The surface this antibody fragment covers is mostly helical, with loops and the edges of strands alongside, and it mixes hydrophobic side chains with charged ones. It belongs to a NifB/NifX family molybdenum-iron cluster-binding protein from Chromatiaceae. All structures and outcomes here come from computer prediction, not from an assay.

The target: MKVAIATNDGLTIDTHFGHAREFWVYDLSGETTTFLERRGIEQYCVAGQSMKSALGGILNALADCQAVLVAMIGEPPRAKLAAMGVRAVSDYANEPIEVALHDYARRQACD

The starting antibody: VH: EVQLVQSGGDLVQPGGSLRLSCAVSGFTISSYRMTWVRQAPGRGLEWVSLIGLDGRAEYADSVKGRFTISRDNSKNTLYLQMNSLRVEDTAVYYCARLLVPSIGEVYFDYWGQGTLVTVSS VL: DIQMTQSPSALSASVGDRVTITCQASQDVDIFVNWYQQKPGKAPKLLIYDADDLQTGVPSRFSGGGSGTDFTFTISSLQPEDIATYYCHQNFALPQTFGQGTKVELK

The two are predicted to dock like this:
Amino acid sequence: MKVAIATNDGLTIDTHFGHAREFWVYDLSGETTTFLERRGIEQYCVAGQSMKSALGGILNALADCQAVLVAMIGEPPRAKLAAMGVRAVSDYANEPIEVALHDYARRQACD
Amino acid sequence: EVQLVQSGGDLVQPGGSLRLSCAVSGFTISSYRMTWVRQAPGRGLEWVSLIGLDGRAEYADSVKGRFTISRDNSKNTLYLQMNSLRVEDTAVYYCARLLVPSIGEVYFDYWGQGTLVTVSS
Amino acid sequence: DIQMTQSPSALSASVGDRVTITCQASQDVDIFVNWYQQKPGKAPKLLIYDADDLQTGVPSRFSGGGSGTDFTFTISSLQPEDIATYYCHQNFALPQTFGQGTKVELK
Repeated sequence: MKVAIATNDGLTIDTHFGHAREFWVYDLSGETTTFLERRGIEQYCVAGQSMKSALGGILNALADCQAVLVAMIGEPPRAKLAAMGVRAVSDYANEPIEVALHDYARRQACD
Repeated sequence: EVQLVQSGGDLVQPGGSLRLSCAVSGFTISSYRMTWVRQAPGRGLEWVSLIGLDGRAEYADSVKGRFTISRDNSKNTLYLQMNSLRVEDTAVYYCARLLVPSIGEVYFDYWGQGTLVTVSS
Repeated sequence: DIQMTQSPSALSASVGDRVTITCQASQDVDIFVNWYQQKPGKAPKLLIYDADDLQTGVPSRFSGGGSGTDFTFTISSLQPEDIATYYCHQNFALPQTFGQGTKVELK
């Protein structure tokens, strides 16, 4: 299962959802977390879609992710993510990515 | 070709239980978010539930605590377990793939054929 | 909950007529409004997503528009096969909600 991280420095979850220009995507396989790729939101813009909504490229980049970890997210984008079945997680603001993913994966295993 | 084939509709009494099935072919059910939508006779459409990629579920307030959405990935099948049924639950129930973008693909929307659930004393 | 209010609830038109249906959301839903066509005994069929994007295989006589709270759906030249009920739908926030429907009939 895939989880997206909003990060500028590639080290911490330092980026607000609305300011993200890319996401770092990880795979969660039980106890292990594996870095997969960096997704620049521009590579996920559908022709004719990218100028209609500030969310367009971001939502396309998150389509196959179960969750997105961000430093902060407003209520409107959180609601849209929930409507499309993507969990927005802001509990790990400014924490190291690997620490946050380990804790997130552990909590998912208990659910 | 994509197909969503539904089954499990029946006539039940108030307070009864029923399990709806939605067998999917043409895509892997665990790779997409799935939803249930219902339509009471002569009425409009009402969203009922969705299941996310991680298997977490969301429900309309009218069914929360009574209905459970689930999937069996080995059978590529979506389920709706309906308990404590009420007369107002009488509807045609549709399973559908939730309309969201997929990476590198145009948006798709696929619906099952619908199955009637009648709750009547 | 976000209410979606469609107008009109029913209409009659002739082949070749321009048909316009409106949908008003009770709060801002950005562009996240979809339009479905439903014929008797059939599942709904998506025509327009994200306000104005045409689904693959849908004829170009169908179009949509709007953002925020006010949305429109247009059939530029009504055909006999377009006789159906049309629903707007918001997928901006849970619970997802639909308009009450607009039944389109031939004169």

Numbering runs sequentially along each chain. Residues marked heavy or light are the antibody's, and the rest are the target's. The starting design is our first lead.

What happens with light N91G, when the original asparagine hydrogen-bonds through its backbone to Lys80? Predicted affinity falls sharply, and no reliable binding arrangement emerges. Glycine still has a backbone, so the side chain may help hold the loop in shape.

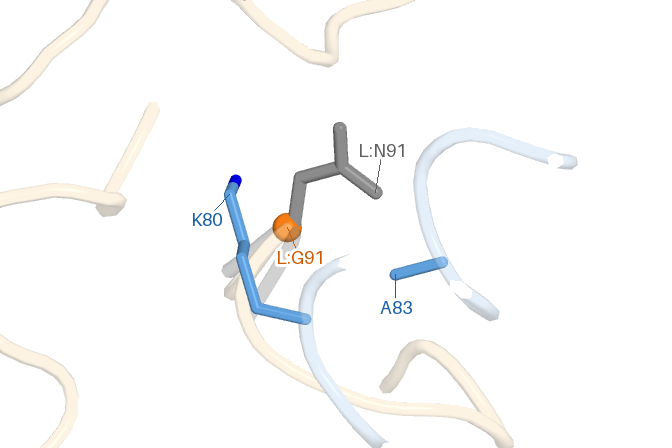
Light N91G near Lys80 and Ala83, with the old side chain gray, the new one orange and target residues blue. Here and below, any dashes link polar atoms that lie close in one sampled model; some don't hold up in repeat predictions, and the text doesn't count them.

How about heavy P101G, light F32L and light N91T together? The proline grazes Leu59, Asn60 and Ala63, the phenylalanine rests against Leu55, Leu59 and Lys80, and the asparagine bonds to Lys80. Predicted binding is far weaker, with no dependable placement. A looser loop or lost aromatic surface could contribute, but we cannot separate the changes.

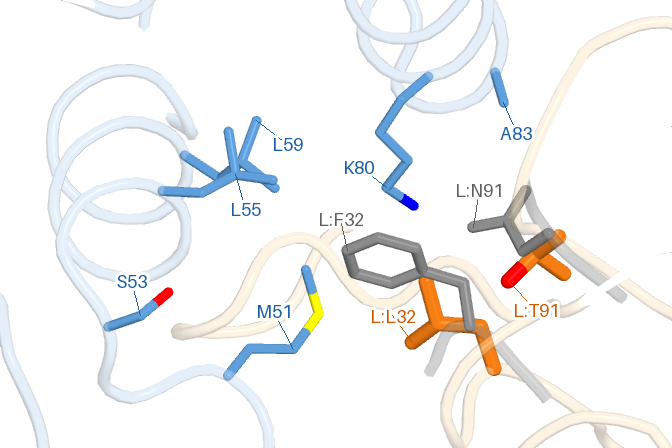
Light F32L and N91T near Leu55, Leu59, Lys80 and Ala83.

What if we pair heavy D54L with light D30E? The heavy aspartate lies against Gln66, and the light one hydrogen-bonds to Ser53. This step is expected to reduce affinity greatly. The complex is too uncertain to show whether lost charge or added length is responsible.

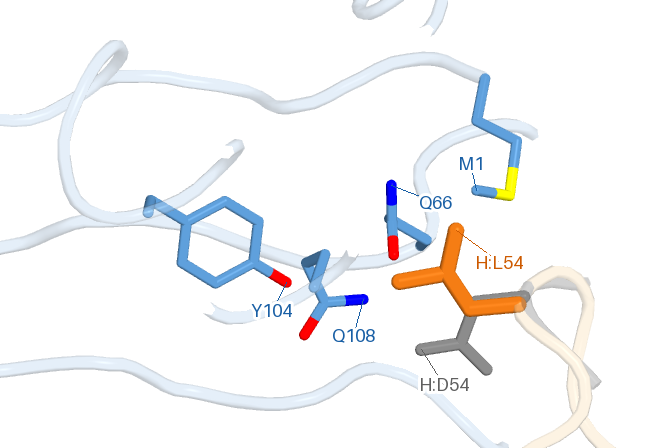
Heavy D54L, laid onto the earlier design's pose, near Met1, Gln66, Tyr104 and Gln108.

Where do heavy V100I, heavy I103P and light F92W take us? The valine touches Met84 and the isoleucine Tyr44, while the phenylalanine meets Pro76 and Lys80 and shares a backbone hydrogen bond with the latter. Predicted affinity rises, and this becomes the current lead. Heavy Ile100 adds Ala63, heavy Pro103 keeps Tyr44, and light Trp92 adds Leu55, though without the backbone bond. Light Gln96 gains a hydrogen bond to the Ala83 backbone. Fuller hydrophobic coverage of the helices plausibly helps, but the credit is shared.

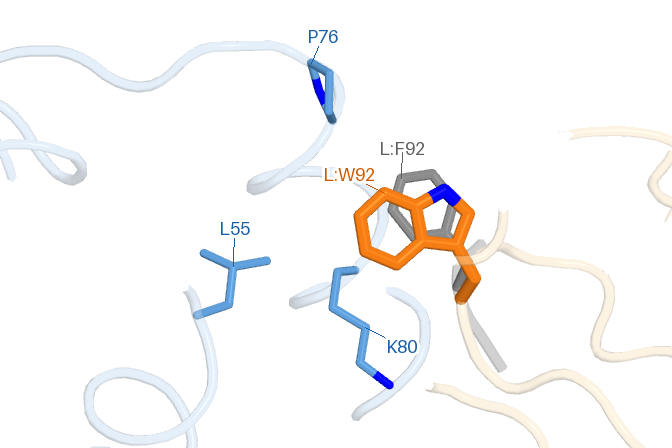
Light F92W beside Leu55, Pro76 and Lys80.

What do light A51Y and D53N do, given that the alanine makes no lasting contact and the aspartate forms a salt bridge with Lys52? Predicted binding is stronger, so both join the current lead. Neither new residue steadily touches the target. Elsewhere, heavy Ile100 reaches Leu59, heavy Ser102 hydrogen-bonds to Asn60, and light Asp30 trades Ser53 for Lys52, while heavy Pro103 leaves Tyr44 and light Ile31 eases off Lys52. The benefit may be indirect, through how the loops settle.

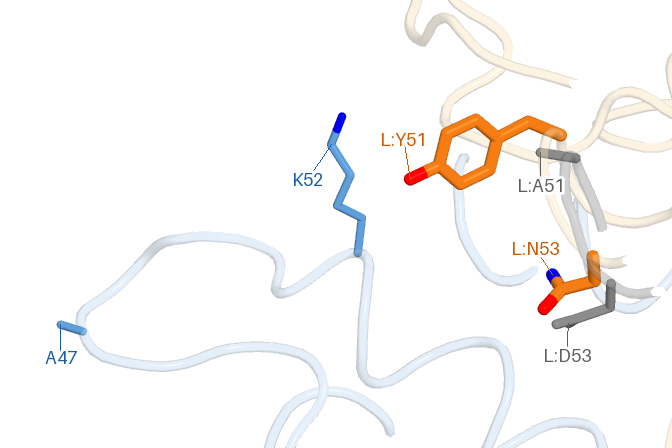
Light D53N and A51Y near Ala47 and Lys52.

How does heavy R56P fare? The arginine lies against Arg87, despite their like charges, and forms a salt bridge with Asp111. Predicted affinity falls steeply. Proline only brushes Arg87, the antibody shifts, and the heavy-chain contacts with Gln66 through position 54, Leu59 and Asn60 through position 102 change or disappear. The arginine's reach and salt bridge probably outweigh any repulsion, and proline may also distort the loop.

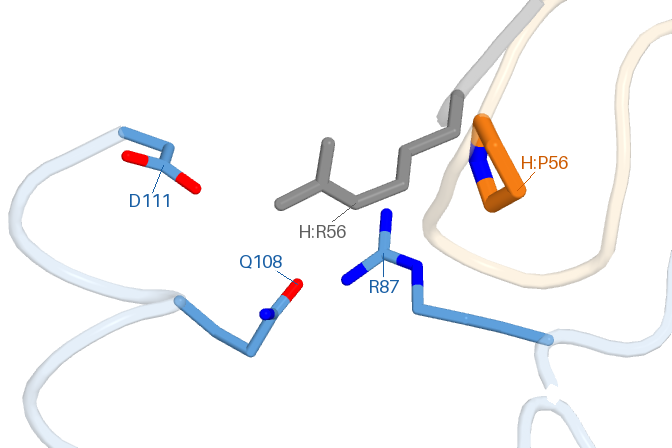
Heavy R56P near Arg87, Gln108 and Asp111.

What follows from heavy D54G, heavy I100V and light I31V? The aspartate meets Gln66, the heavy isoleucine spans Leu59, Ala63 and Met84, and the light one skims Lys52. The trio is expected to reduce affinity substantially. Heavy Gly54 only grazes Met1 and Gln66, heavy Val100 scarcely reaches Met84, and light Val31 meets Ser53. Heavy Leu98 also loses Met84, and light Phe32 loses Leu55. Smaller side chains seem to loosen several patches at once.

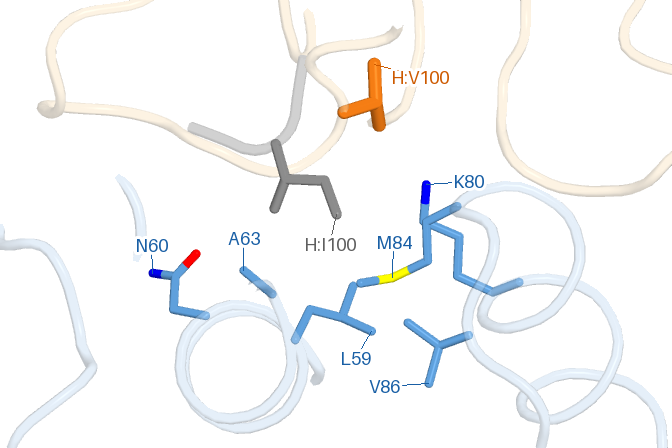
Heavy I100V near Leu59, Ala63 and Met84.

And heavy D54A with heavy I100A, replacing the same Gln66 contact and the same bridge across Leu59, Ala63 and Met84? Predicted binding is much weaker, and the antibody finds no convincing position. Alanine offers neither charge nor reach, though either change could dominate.

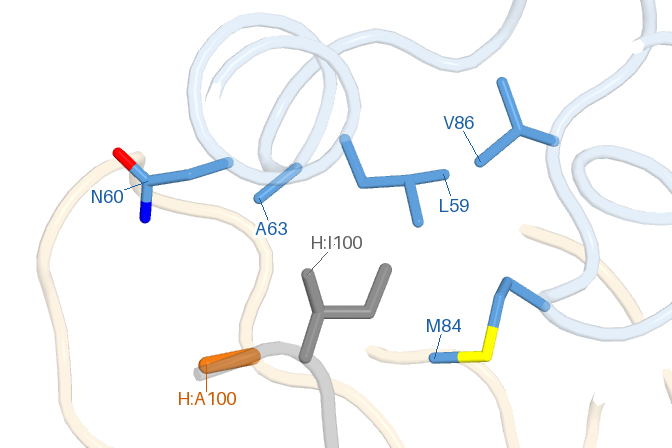
Heavy I100A, laid onto the earlier design's pose, near Leu59, Ala63 and Met84.

What does heavy D54Y do alone, in place of the aspartate against Gln66? Predicted affinity drops a long way. The tyrosine touches Met1, Asp64, Cys65 and Gln66, and hydrogen-bonds to the backbones of Lys2 and Asp64. But the antibody shifts, and heavy Arg33 loses its backbone partners at Cys65 and Gly85. New contacts apparently cannot repay that disruption. Since small and large replacements all appear in much weaker predictions, aspartate's compact, charged side chain may be what suits this spot.

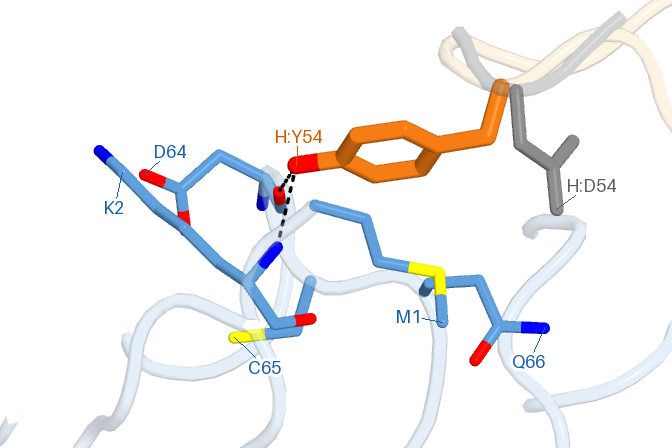
Heavy D54Y, with the old binder laid onto the new pose, near Met1, Lys2, Asp64, Cys65 and Gln66.

What about light D30Y with light F32L, where the aspartate touches Lys52 and the phenylalanine Leu55 and Lys80? The pair is expected to reduce affinity severely, and no trustworthy complex forms. Removing an acid beside a lysine could hurt, as could losing the ring. F32L has featured in two large losses, but never alone.

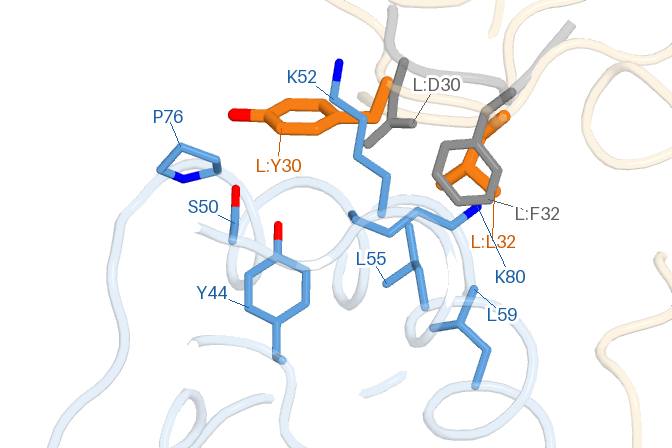
Light F32L and D30Y near Lys52, Leu55, Leu59 and Lys80.

Does heavy Y32D matter, when the tyrosine has no persistent target contact? Predicted binding is weaker. The aspartate makes none either, yet heavy Ile100 loses Leu59, and heavy Ser102 and Pro103 lose Asn60. Gains elsewhere, including a bond from heavy Arg56 to Gln108, do not compensate. The tyrosine may support the neighboring loop.

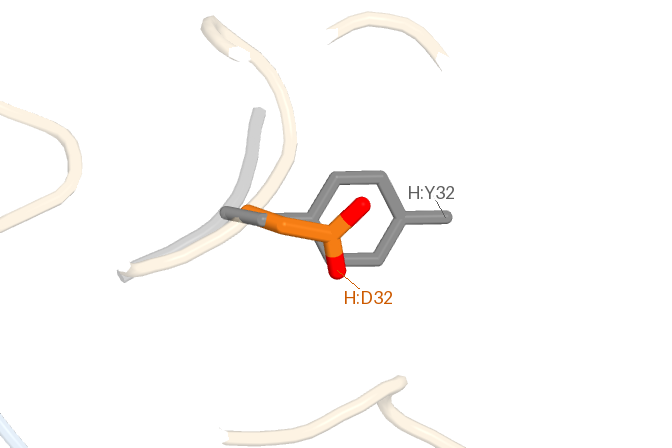
Heavy Y32D, with no target residue close enough to be drawn.

What comes of light F32W, at the ring that lies against Leu55 and Lys80? It is expected to enhance affinity and enters the current lead. Tryptophan keeps the same partners, so the contacts alone do not explain the gain. Its broader ring probably covers the leucine and the lysine's hydrocarbon stem more fully.

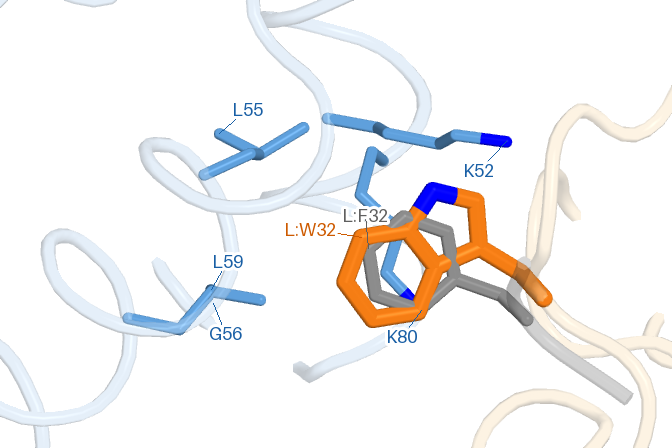
Light F32W near Lys52, Leu55, Leu59 and Lys80.

How does heavy L98Y compare with the leucine, which sits against Met84? Predicted affinity falls. Tyrosine retains Met84, touches Ala83 and hydrogen-bonds to its backbone. The extra contacts leave the loss unexplained, though a rigid ring may fit less comfortably here.

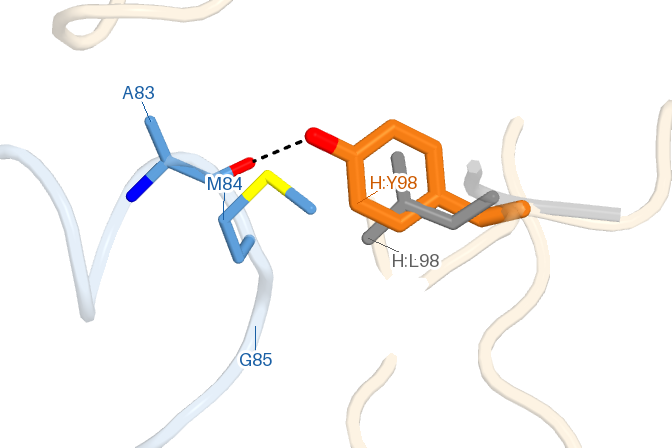
Heavy L98Y near Ala83, Met84 and Gly85.

What of heavy L53I, an isomer of the leucine touching Asp64 and Gln66? The change is expected to reduce affinity. Isoleucine keeps both partners, so the cause is unclear. Branching closer to the backbone may suit this loop less well.

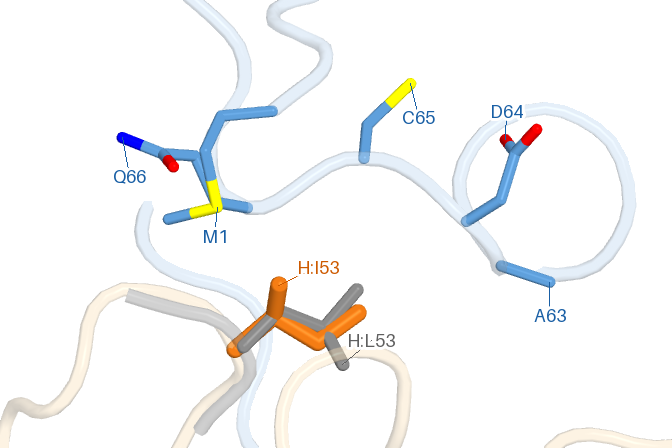
Heavy L53I near Asp64, Cys65 and Gln66.

What results from heavy L98V, heavy P103M and light N91L? The leucine meets Met84 and the proline Asn60, while the asparagine now touches Met84 and bonds to Lys80 through both backbone and side chain. Predicted binding is weaker. Heavy Val98 and Met103 only skim their partners. Light Leu91 keeps Met84 and the backbone bond but cannot make the side-chain bond. Any of these losses could contribute.

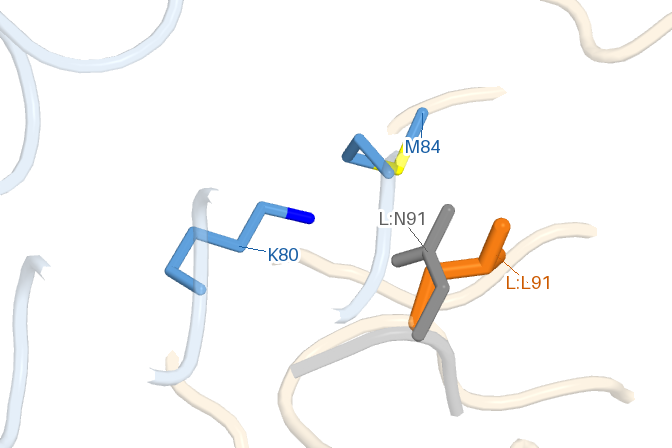
Light N91L beside Lys80 and Met84.

The best design overall is therefore the lead that gained light F32W, also carrying heavy V100I and I103P and light A51Y, D53N and F92W. Its predicted binding is far stronger than the starting antibody's, and its interface is modelled with confidence.

The final sequence: VH: EVQLVQSGGDLVQPGGSLRLSCAVSGFTISSYRMTWVRQAPGRGLEWVSLIGLDGRAEYADSVKGRFTISRDNSKNTLYLQMNSLRVEDTAVYYCARLLIPSPGEVYFDYWGQGTLVTVSS VL: DIQMTQSPSALSASVGDRVTITCQASQDVDIWVNWYQQKPGKAPKLLIYDYDNLQTGVPSRFSGGGSGTDFTFTISSLQPEDIATYYCHQNWALPQTFGQGTKVELK

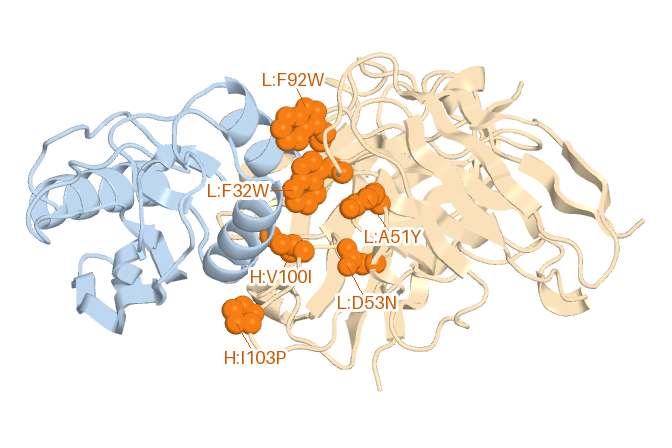
The final complex, target pale blue and antibody pale orange, with side chains that differ from the start as orange spheres.

So what does this target want? The predictions favor broad aromatic rings at light 32 and 92 around Leu55, Pro76 and Lys80, and aliphatic side chains at heavy Leu98 and Ile100 over Met84, with the isoleucine extending to Leu59 and Ala63. Light Asn91 supplies hydrogen bonds to Lys80. Along the loops and strands, they favor keeping heavy Arg33 bonded to the target backbone, heavy Leu53 against Asp64 and Gln66, heavy Asp54 in its final salt bridge with Arg87, and heavy Arg56 paired with Asp111. The salt bridge from light 53 to Lys52 appears dispensable, at least alongside A51Y.

The predictions argue against shrinking the hydrophobic contacts, putting glycine at light 91 or proline at heavy 56, forcing tyrosine into heavy 54 or 98, and replacing heavy Tyr32 with an acid. Added contacts seem to help only when the existing fit survives.